# Antibody substitutions against a Thermogladius DUF2258 domain-containing protein

Target sequence: MSVVKTGPVRLSGYAIKLRKVVNASVSTALKNRPEVSKKDVQKKVNEVLTNLNRVIYQVLVEKYMAPKDAIVNIELEYELVDTEFKIKNLKVDLYELNTSISEEATAELKKILEIGA

Starting antibody Fv: VH: DVQLQESGPSLVKPSQTLSLTCSVTGDSVTSRGWSWIRKFPGNRLEYMGYVLKGGLTFYNPSLKSRISITRDTSKNQYYLDLNSVTTEDTATYYCANDMLDYWGQGTLVTVSA VL: DIVLTQSPATLSVTPGNSVSLSCRASQSIDKYLHWYQQKSHESPRLLIKFADDLESGIPSRFSGSGSGTDFTLSINSVETEDFGMYFCQQGLEPPLTFGGGTKLEIK

A model of the two together, with the target as the first chain:
């Protein structure tokens, strides 16, 4: 049972980052398993992630209308048994701009640094 | 061994709804996702949309207000409905699975008055 | 939308020679690039998935390479049965898109 996280990424780039972190995690998990075909596991990972990426897109982008420049973190729990790659749990964090704090902090910083006006 | 076969009209009038059926044999229509693709004159391919294994659908935004993809588990079929067609919808229509490794033979649909 | 640009549009080759077909994506698609062959009056046929994974039943003279934005389909020692259209397709992000195709024809 392994857990990977994309960390904060733009919604336009989650699928590439997710594959990157999953591949790194799977590669580590297979270091002590030379009897398991790394190539066969990679083929299965590619197929499973293709479906997962489509579901994530449909829910976040199409259903919940998250803009593609929104920031998300995707956490994936998976199980690797021989060449089988199975998703066991998924968590998605969606991040939003805190406009009021950002505006107040910006004004304060500009005042301190003597920028503008 | 999965086999796909399109069926439906070969001629549709402008403003009507184009309705196509894909019959699936060798697998259950609920066991994987399924797609509709079309090829225009001039060899341009367009991915129209798909239905995922769990029933979620995606439609190409260029067709979003006009397209519907549905399934019927009792007949082991899935369907394309394309509303308000114009002559620009003249194409060969293909059904295929989600990974595009199984394709139907294609059906030419002409939209003409 | 992710645009796939295939070049050349037409490639003339004498059977027995080798060729390479190019597909370029407008943004990175990682390894989510698939290649199809379509002969006249036939449905598309999957050749290569995920840039370099040869589909079962496809002759070994076909191979693929690339990642990110630049991808190549190679055919070693072209046979007469290989003439036809070749399409790339990206599977990373909806809307899923195809390249404009390369016509492989006899020289």
């Amino acid at each position: 049972m392994s857990v990977v996280k994309t960390g904060p990424v733009r919604l336009s780039g989650y699928a590439i980052k997710l594959r990157k972190v999953v591949n790194a995690s799977v590669s580590t998990a297979l270091k002590n398993r030379p009897e398991v075909s790394k190539k066969d596991v990679q083929k299965k990972v590619n197929e499973v992630l293709t479906n997962l990426n489509r579901v994530i897109y449909q829910v976040l982008v199409e259903k919940y209308m998250a803009p593609k420049d929104a920031i998300v973190n995707i956490e994936l729990e998976y199980e690797l048994v021989d060449t089988e790659f199975k998703i066991k749990n998924l968590k998605v964090d969606l991040y939003e701009l805190n406009t009021s704090i950002s505006e107040e902090a910006t004004a304060e910083l500009k005042k301190i640094l003597e920028i503008g006006a | 061994d999965v086999q796909l076969q399109e069926s439906g009209p070969s001629l549709v009038k402008p403003s009507q709804t184009l309705s196509l059926t894909c019959s699936v044999t060798g697998d259950s229509v609920t066991s994987r996702g399924w797609s509709w693709i079309r090829k225009f004159p001039g060899n341009r391919l367009e991915y129209m949309g798909y239905v995922l294994k769990g029933g979620l659908t995606f439609y190409n935004p260029s067709l979003k207000s006009r397209i519907s993809i549905t399934r019927d588990t009792s007949k082991n079929q899935y369907y394309l409905d394309l509303n308000s067609v114009t002559t620009e919808d003249t194409a060969t229509y293909y059904c295929a699975n989600d990974m595009l490794d199984y394709w139907g033979q294609g059906t030419l649909v002409t939209v003409s008055a | 939308d992710i645009v796939l640009t295939q070049s050349p549009a037409t490639l003339s080759v004498t059977p027995g020679n080798s060729v390479s077909l190019s597909c370029r994506a407008s943004q990175s698609i990682d390894k989510y690039l698939h290649w199809y062959q379509q002969k006249s009056h036939e449905s598309p046929r999957l050749l290569i998935k995920f840039a370099d994974d040869l589909e079962s039943g496809i002759p070994s003279r076909f191979s693929g390479s690339g990642s990110g934005t630049d991808f190549t389909l190679s055919i070693n020692s072209v046979e007469t049965e290989d003439f036809g259209m070749y399409f790339c397709q990206q599977g990373l992000e909806p809307p899923l898109t195809f390249g404009g195709g390369t016509k492989l024809e006899i020289k």

The site is mostly helical, spanning target A15, I16, R19 and a stretch from K39 to E62, plus K68 in a loop. Numbering is sequential along each chain, and binder residues are marked heavy or light. All structures and binding effects come from computation, not measurement. Each variant is compared with the parent sequence, the best design so far.

## Light D to N at position 30

What does removing this CDR-L1 charge do? Predicted binding is far worse. Light D30 lies against target I16 and forms a salt bridge with R19. The variant has no reliable pose, suggesting that a neutral amide cannot replace that pairing.

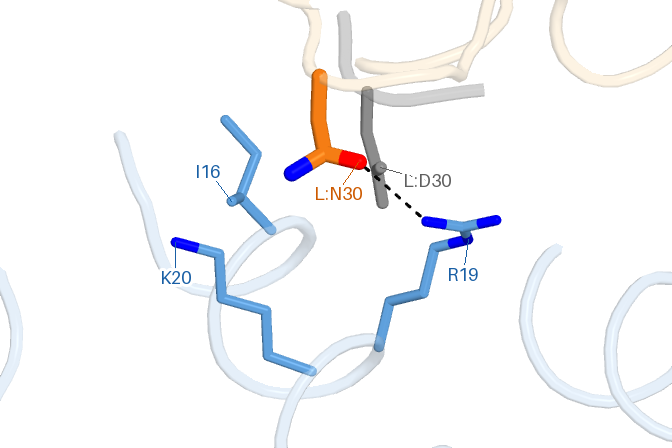
Light D to N at position 30 near target I16, R19 and K20, with the old side chain gray, the new orange and the target blue. Dashes in these pictures mark polar contacts in a single prediction; the discussion ignores those that don't recur across predictions.

## Heavy T to S at position 57; light K to G at 31 and Y to L at 32

How do three smaller residues fare? They are expected to reduce affinity sharply. In the parent sequence, heavy T57 makes a backbone hydrogen bond to target Q58, light K31 and Y32 rest against R19, and Y32 hydrogen-bonds to N53. The variant cannot be placed confidently, and no single substitution can be blamed.

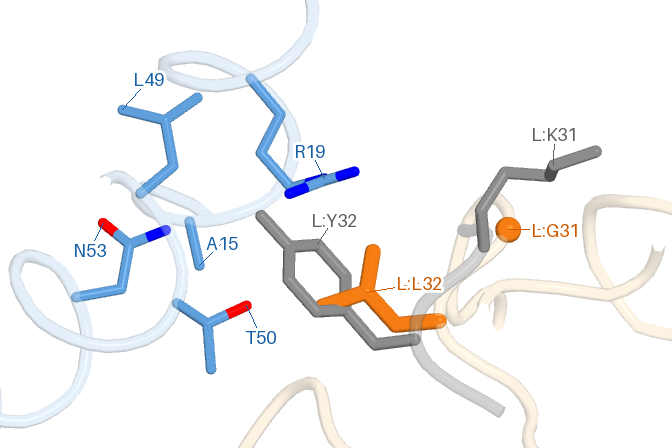
Light K to G at 31 and Y to L at 32 near target R19 and N53.

## Heavy F to V at position 58 and D to N at 98

What follows from removing a ring and a charge? The variant is predicted to bind worse. Heavy V58 touches target Y57 and Q58, whereas phenylalanine reached E62. Heavy N98 keeps the backbone hydrogen bond to target R54, but heavy T57 loses its bond to target Q58, which may contribute.

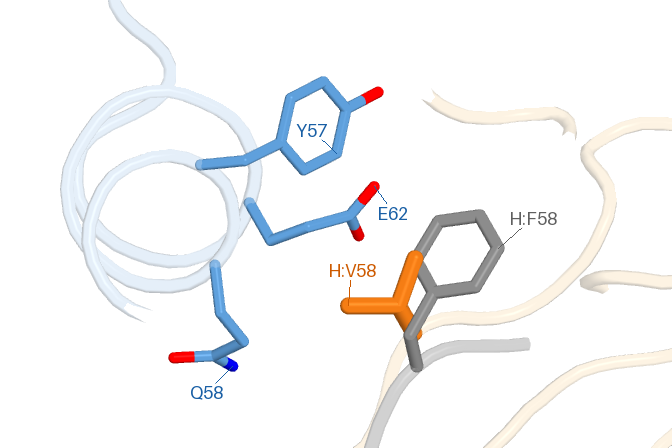
Heavy F to V at 58 near target Y57, Q58 and E62.

## Light L to W at position 96

How does a large ring fare in CDR-L3? Expected affinity falls steeply. Light L96 only grazes target R54, and tryptophan yields no dependable pose, so the contacts leave the loss unexplained.

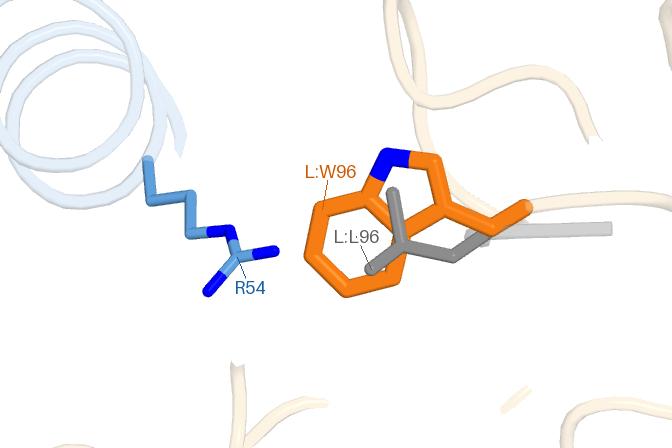
Light L to W at 96 beside target R54.

## Heavy F to K at position 58 and D to S at 98

What happens with a more positive heavy chain? It is predicted to bind much worse. Lysine could in principle pair with target E62, which heavy F58 touches, while serine removes a negative charge near target R54. No credible pose emerges to separate their effects.

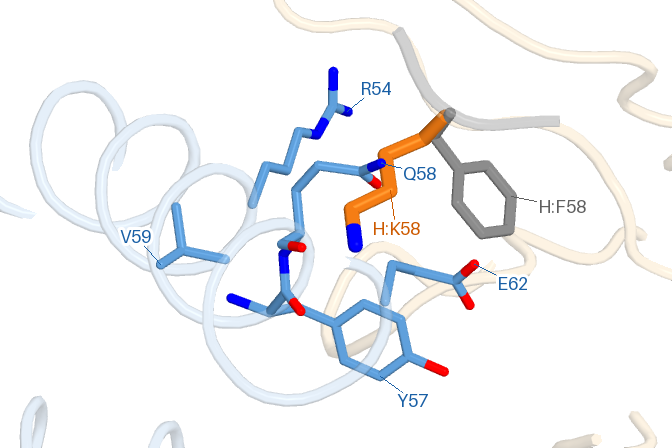
Heavy F to K at 58, overlaid on the parent pose near target Q58 and E62.

## Light D to F at position 53

What comes of trading a CDR-L2 acid for a ring? This is expected to enhance affinity. Light D53 forms a salt bridge with target K43, whereas phenylalanine spreads across K39, Q42 and K43, probably exploiting the nonpolar stems of those side chains. Light E55 takes over the bridge, though heavy K64 loses its own with target E62. This variant becomes the parent sequence.

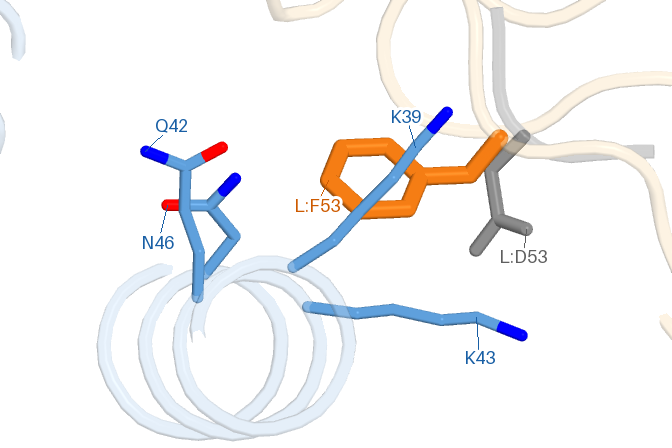
Light D to F at 53 beside target K39, Q42 and K43.

## Heavy L to I at position 52 and F to A at 58; light D to T at 30

How do these substitutions across both chains fare? Predicted binding drops severely. Heavy L52 packs against target R54 and V55, while heavy F58 now makes only glancing contact. The variant's pose is uncertain, but removing the light D30 charge beside target R19 is again a plausible cause.

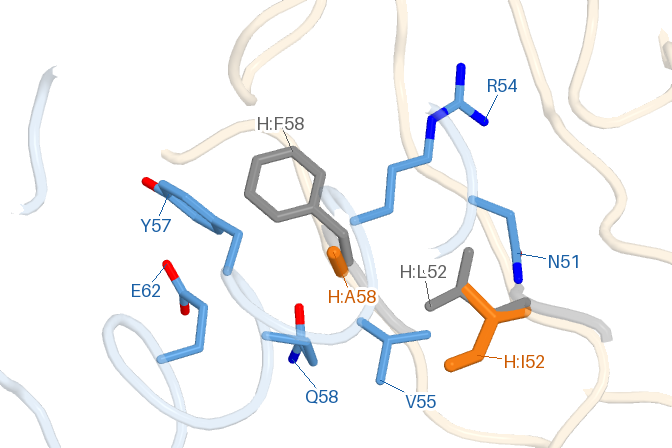
Heavy L to I at 52 and F to A at 58, overlaid on the parent pose near target R54, V55 and E62.

## Light G to M at position 91 and L to I at 92

Does more hydrophobic bulk in CDR-L3 matter? Expected affinity is essentially unchanged. Light M91 reaches target T50, where glycine has no steady contact, and light I92 touches target A15 as well as I16. Heavy L52 leaves target V55, perhaps offsetting this. The parent sequence stays.

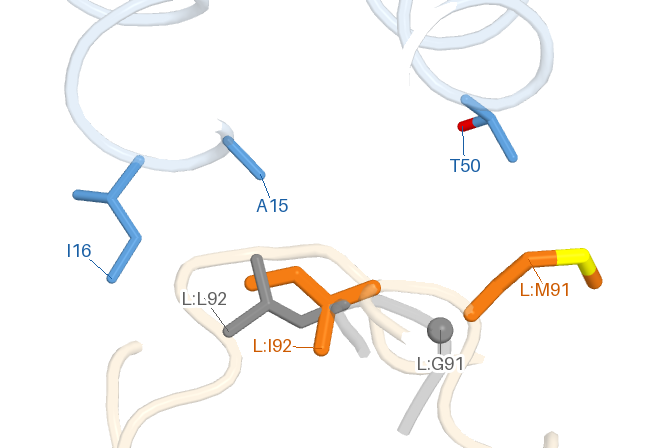
Light G to M at 91 and L to I at 92 near target A15, I16 and T50.

## Light F to H at position 50 and D to E at 52

What do a polar ring and a longer acid do? They are expected to reduce affinity. Light H50 keeps phenylalanine's contacts with target N46 and E47 and hydrogen-bonds to T50, and the heavy chain gains contacts with target Q58. However, light E52 loses a faint contact with target K39, and light E55 loses its bridge to K43, which may outweigh the gains.

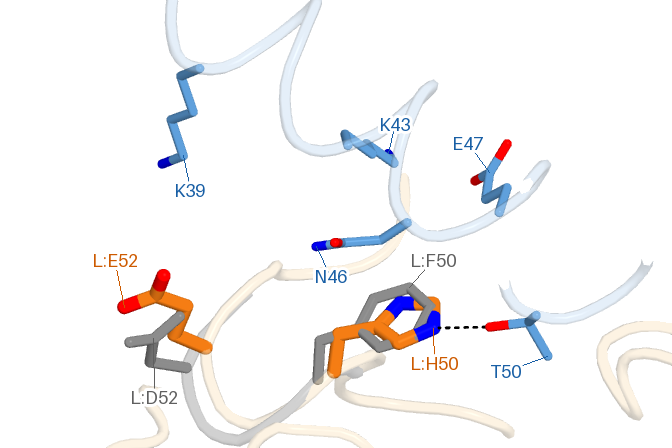
Light F to H at 50 and D to E at 52 near target K39, N46, E47 and T50.

## Heavy D to E at position 98; light D to E at 30

What if two acids grow longer? The variant is predicted to bind far worse. The original aspartates meet target R54 and R19, respectively, and the glutamates give no reliable pose. Charge is preserved, so reach and geometry probably matter at one or both positions.

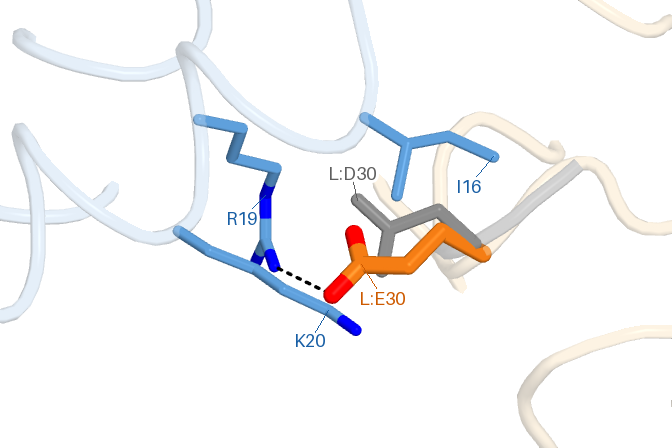
Light D to E at 30 near target I16, R19 and K20.

## Light S to D at position 28

What does another CDR-L1 acid do? Predicted binding stays about the same, and the parent sequence is kept. Aspartate touches target I16 more than serine does, but gains no salt bridge.

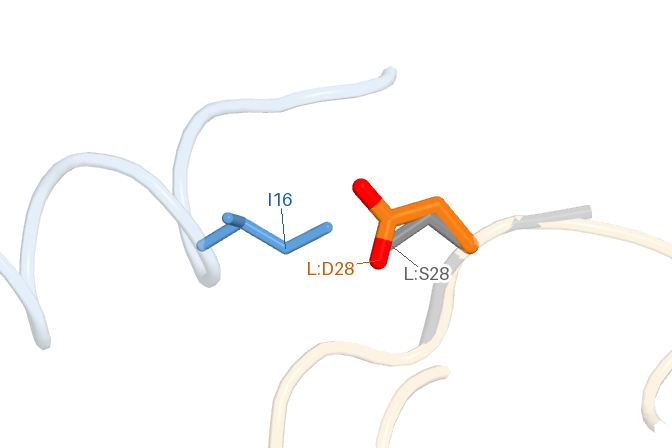
Light S to D at 28 beside target I16.

## Light Y to R at position 32

How does arginine compare with tyrosine here? A large loss of affinity is expected. Light Y32 lies against target R19 and hydrogen-bonds to N53. Arginine gives no trustworthy pose, possibly because it removes the ring and brings like charges together.

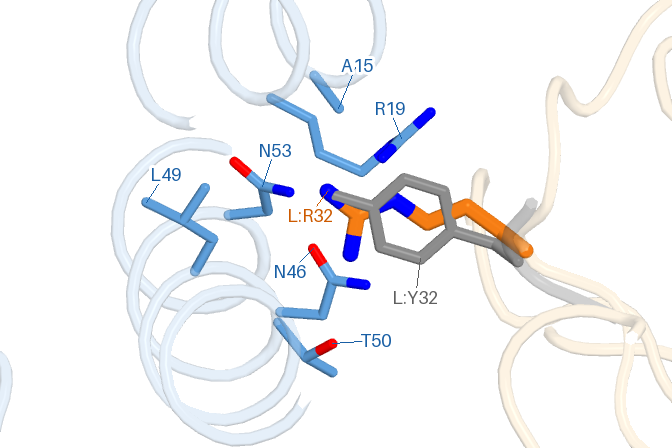
Light Y to R at 32, overlaid on the parent pose near target R19 and N53.

## Light L to I at position 92 and L to W at 96

How do these two substitutions behave together? The pair is predicted to bind better and is carried forward. Light I92 shifts contact from target I16 to A15, and light W96 covers target T50 and R54. Heavy Y50 and F58 gain contacts with target Q58, while heavy L52 leaves V55 and heavy D98 loses its backbone bond to R54.

Tryptophan alone fared very poorly in the starting design, so its effect apparently depends on context, which now includes light I92 and F53.

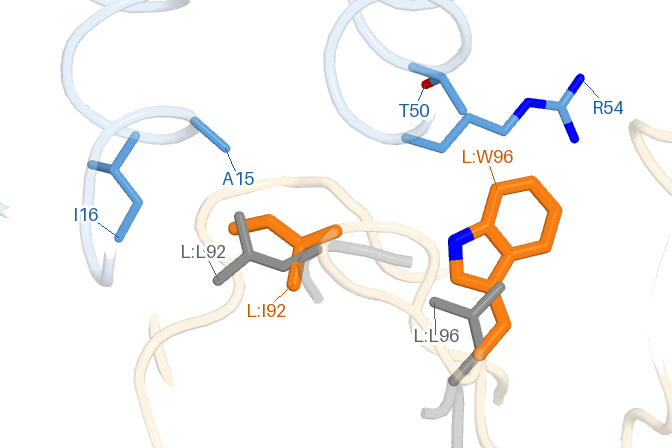
Light L to I at 92 and L to W at 96 near target A15, I16, T50 and R54.

## Heavy D to E at position 98; light Y to F at 32

What do two conservative substitutions do? Expected affinity falls. Heavy E98 still touches target R54 but lacks the salt bridge that aspartate now makes. Light F32 keeps target R19 but loses T50 and, having no hydroxyl, the hydrogen bond to N53. Either loss could be responsible.

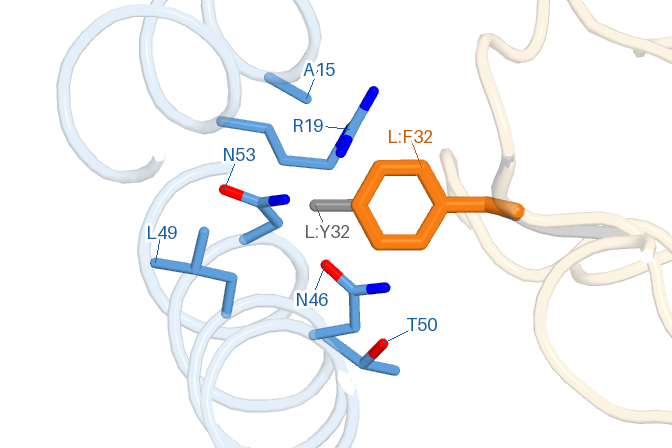
Light Y to F at 32 near target R19, T50 and N53.

## Heavy F to W at position 58 and M to F at 99; light G to M at 91

How do three larger side chains fare? Together they are expected to enhance affinity, and all are kept. Heavy W58 stays against target Q58 and hydrogen-bonds to E62, which phenylalanine's ring cannot do. Heavy F99 trades target E47 for N51 and R54 while keeping T50, which light M91 also covers. Heavy Y50 loses its contacts with target Q58. Broader packing may explain the gain, but no substitution is isolated.

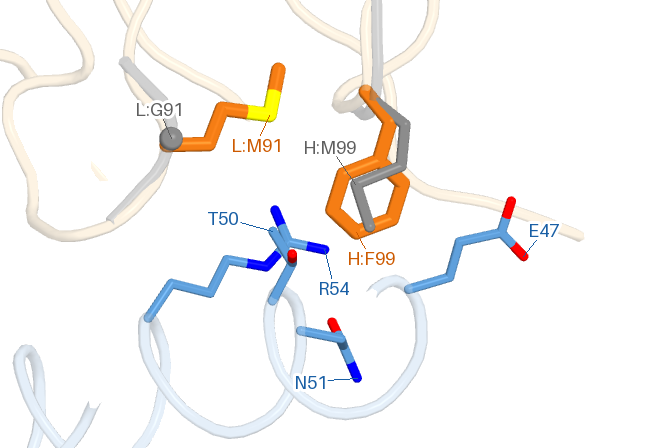
Heavy M to F at 99 and light G to M at 91 near target T50, N51 and R54.

## What this target wants from a binder

The best design overall carries heavy W58 and F99 with light F53, M91, I92 and W96. It has a confidently modelled interface and is predicted to bind far better than the start.

Final sequence: VH: DVQLQESGPSLVKPSQTLSLTCSVTGDSVTSRGWSWIRKFPGNRLEYMGYVLKGGLTWYNPSLKSRISITRDTSKNQYYLDLNSVTTEDTATYYCANDFLDYWGQGTLVTVSA VL: DIVLTQSPATLSVTPGNSVSLSCRASQSIDKYLHWYQQKSHESPRLLIKFADFLESGIPSRFSGSGSGTDFTLSINSVETEDFGMYFCQQMIEPPWTFGGGTKLEIK

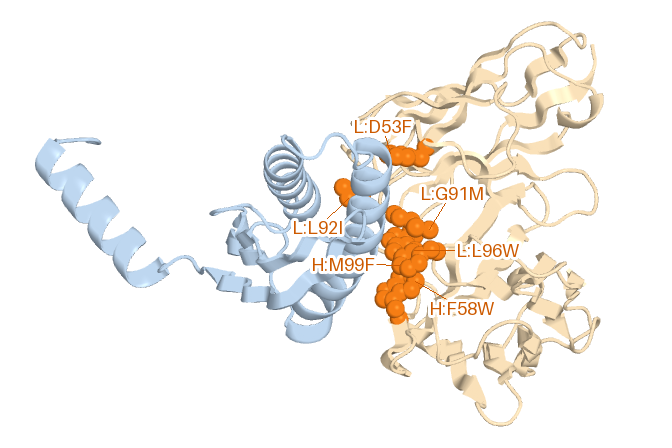
The final complex, with the target pale blue, the binder pale orange and the substituted side chains as orange spheres.

The predictions favor aspartates at light 30 and heavy 98, facing target R19 and R54, and tyrosine at light 32, whose hydroxyl can reach target N53. Light K49, E55 and E93 supply further salt bridges to target E47, K43 and K68.

They also favor broad packing, with light F53 across target K39, Q42 and K43, and light F50 against N46 and E47. In combination, light M91, light W96 and heavy F99 surround target T50, while light I92 meets A15 and I16, and heavy W58 meets Q58 and E62.

The predictions argue against neutralizing or lengthening the two aspartates, replacing light Y32 or removing the ring at heavy 58, although most of that evidence comes from combined substitutions. They also caution against introducing light W96 alone.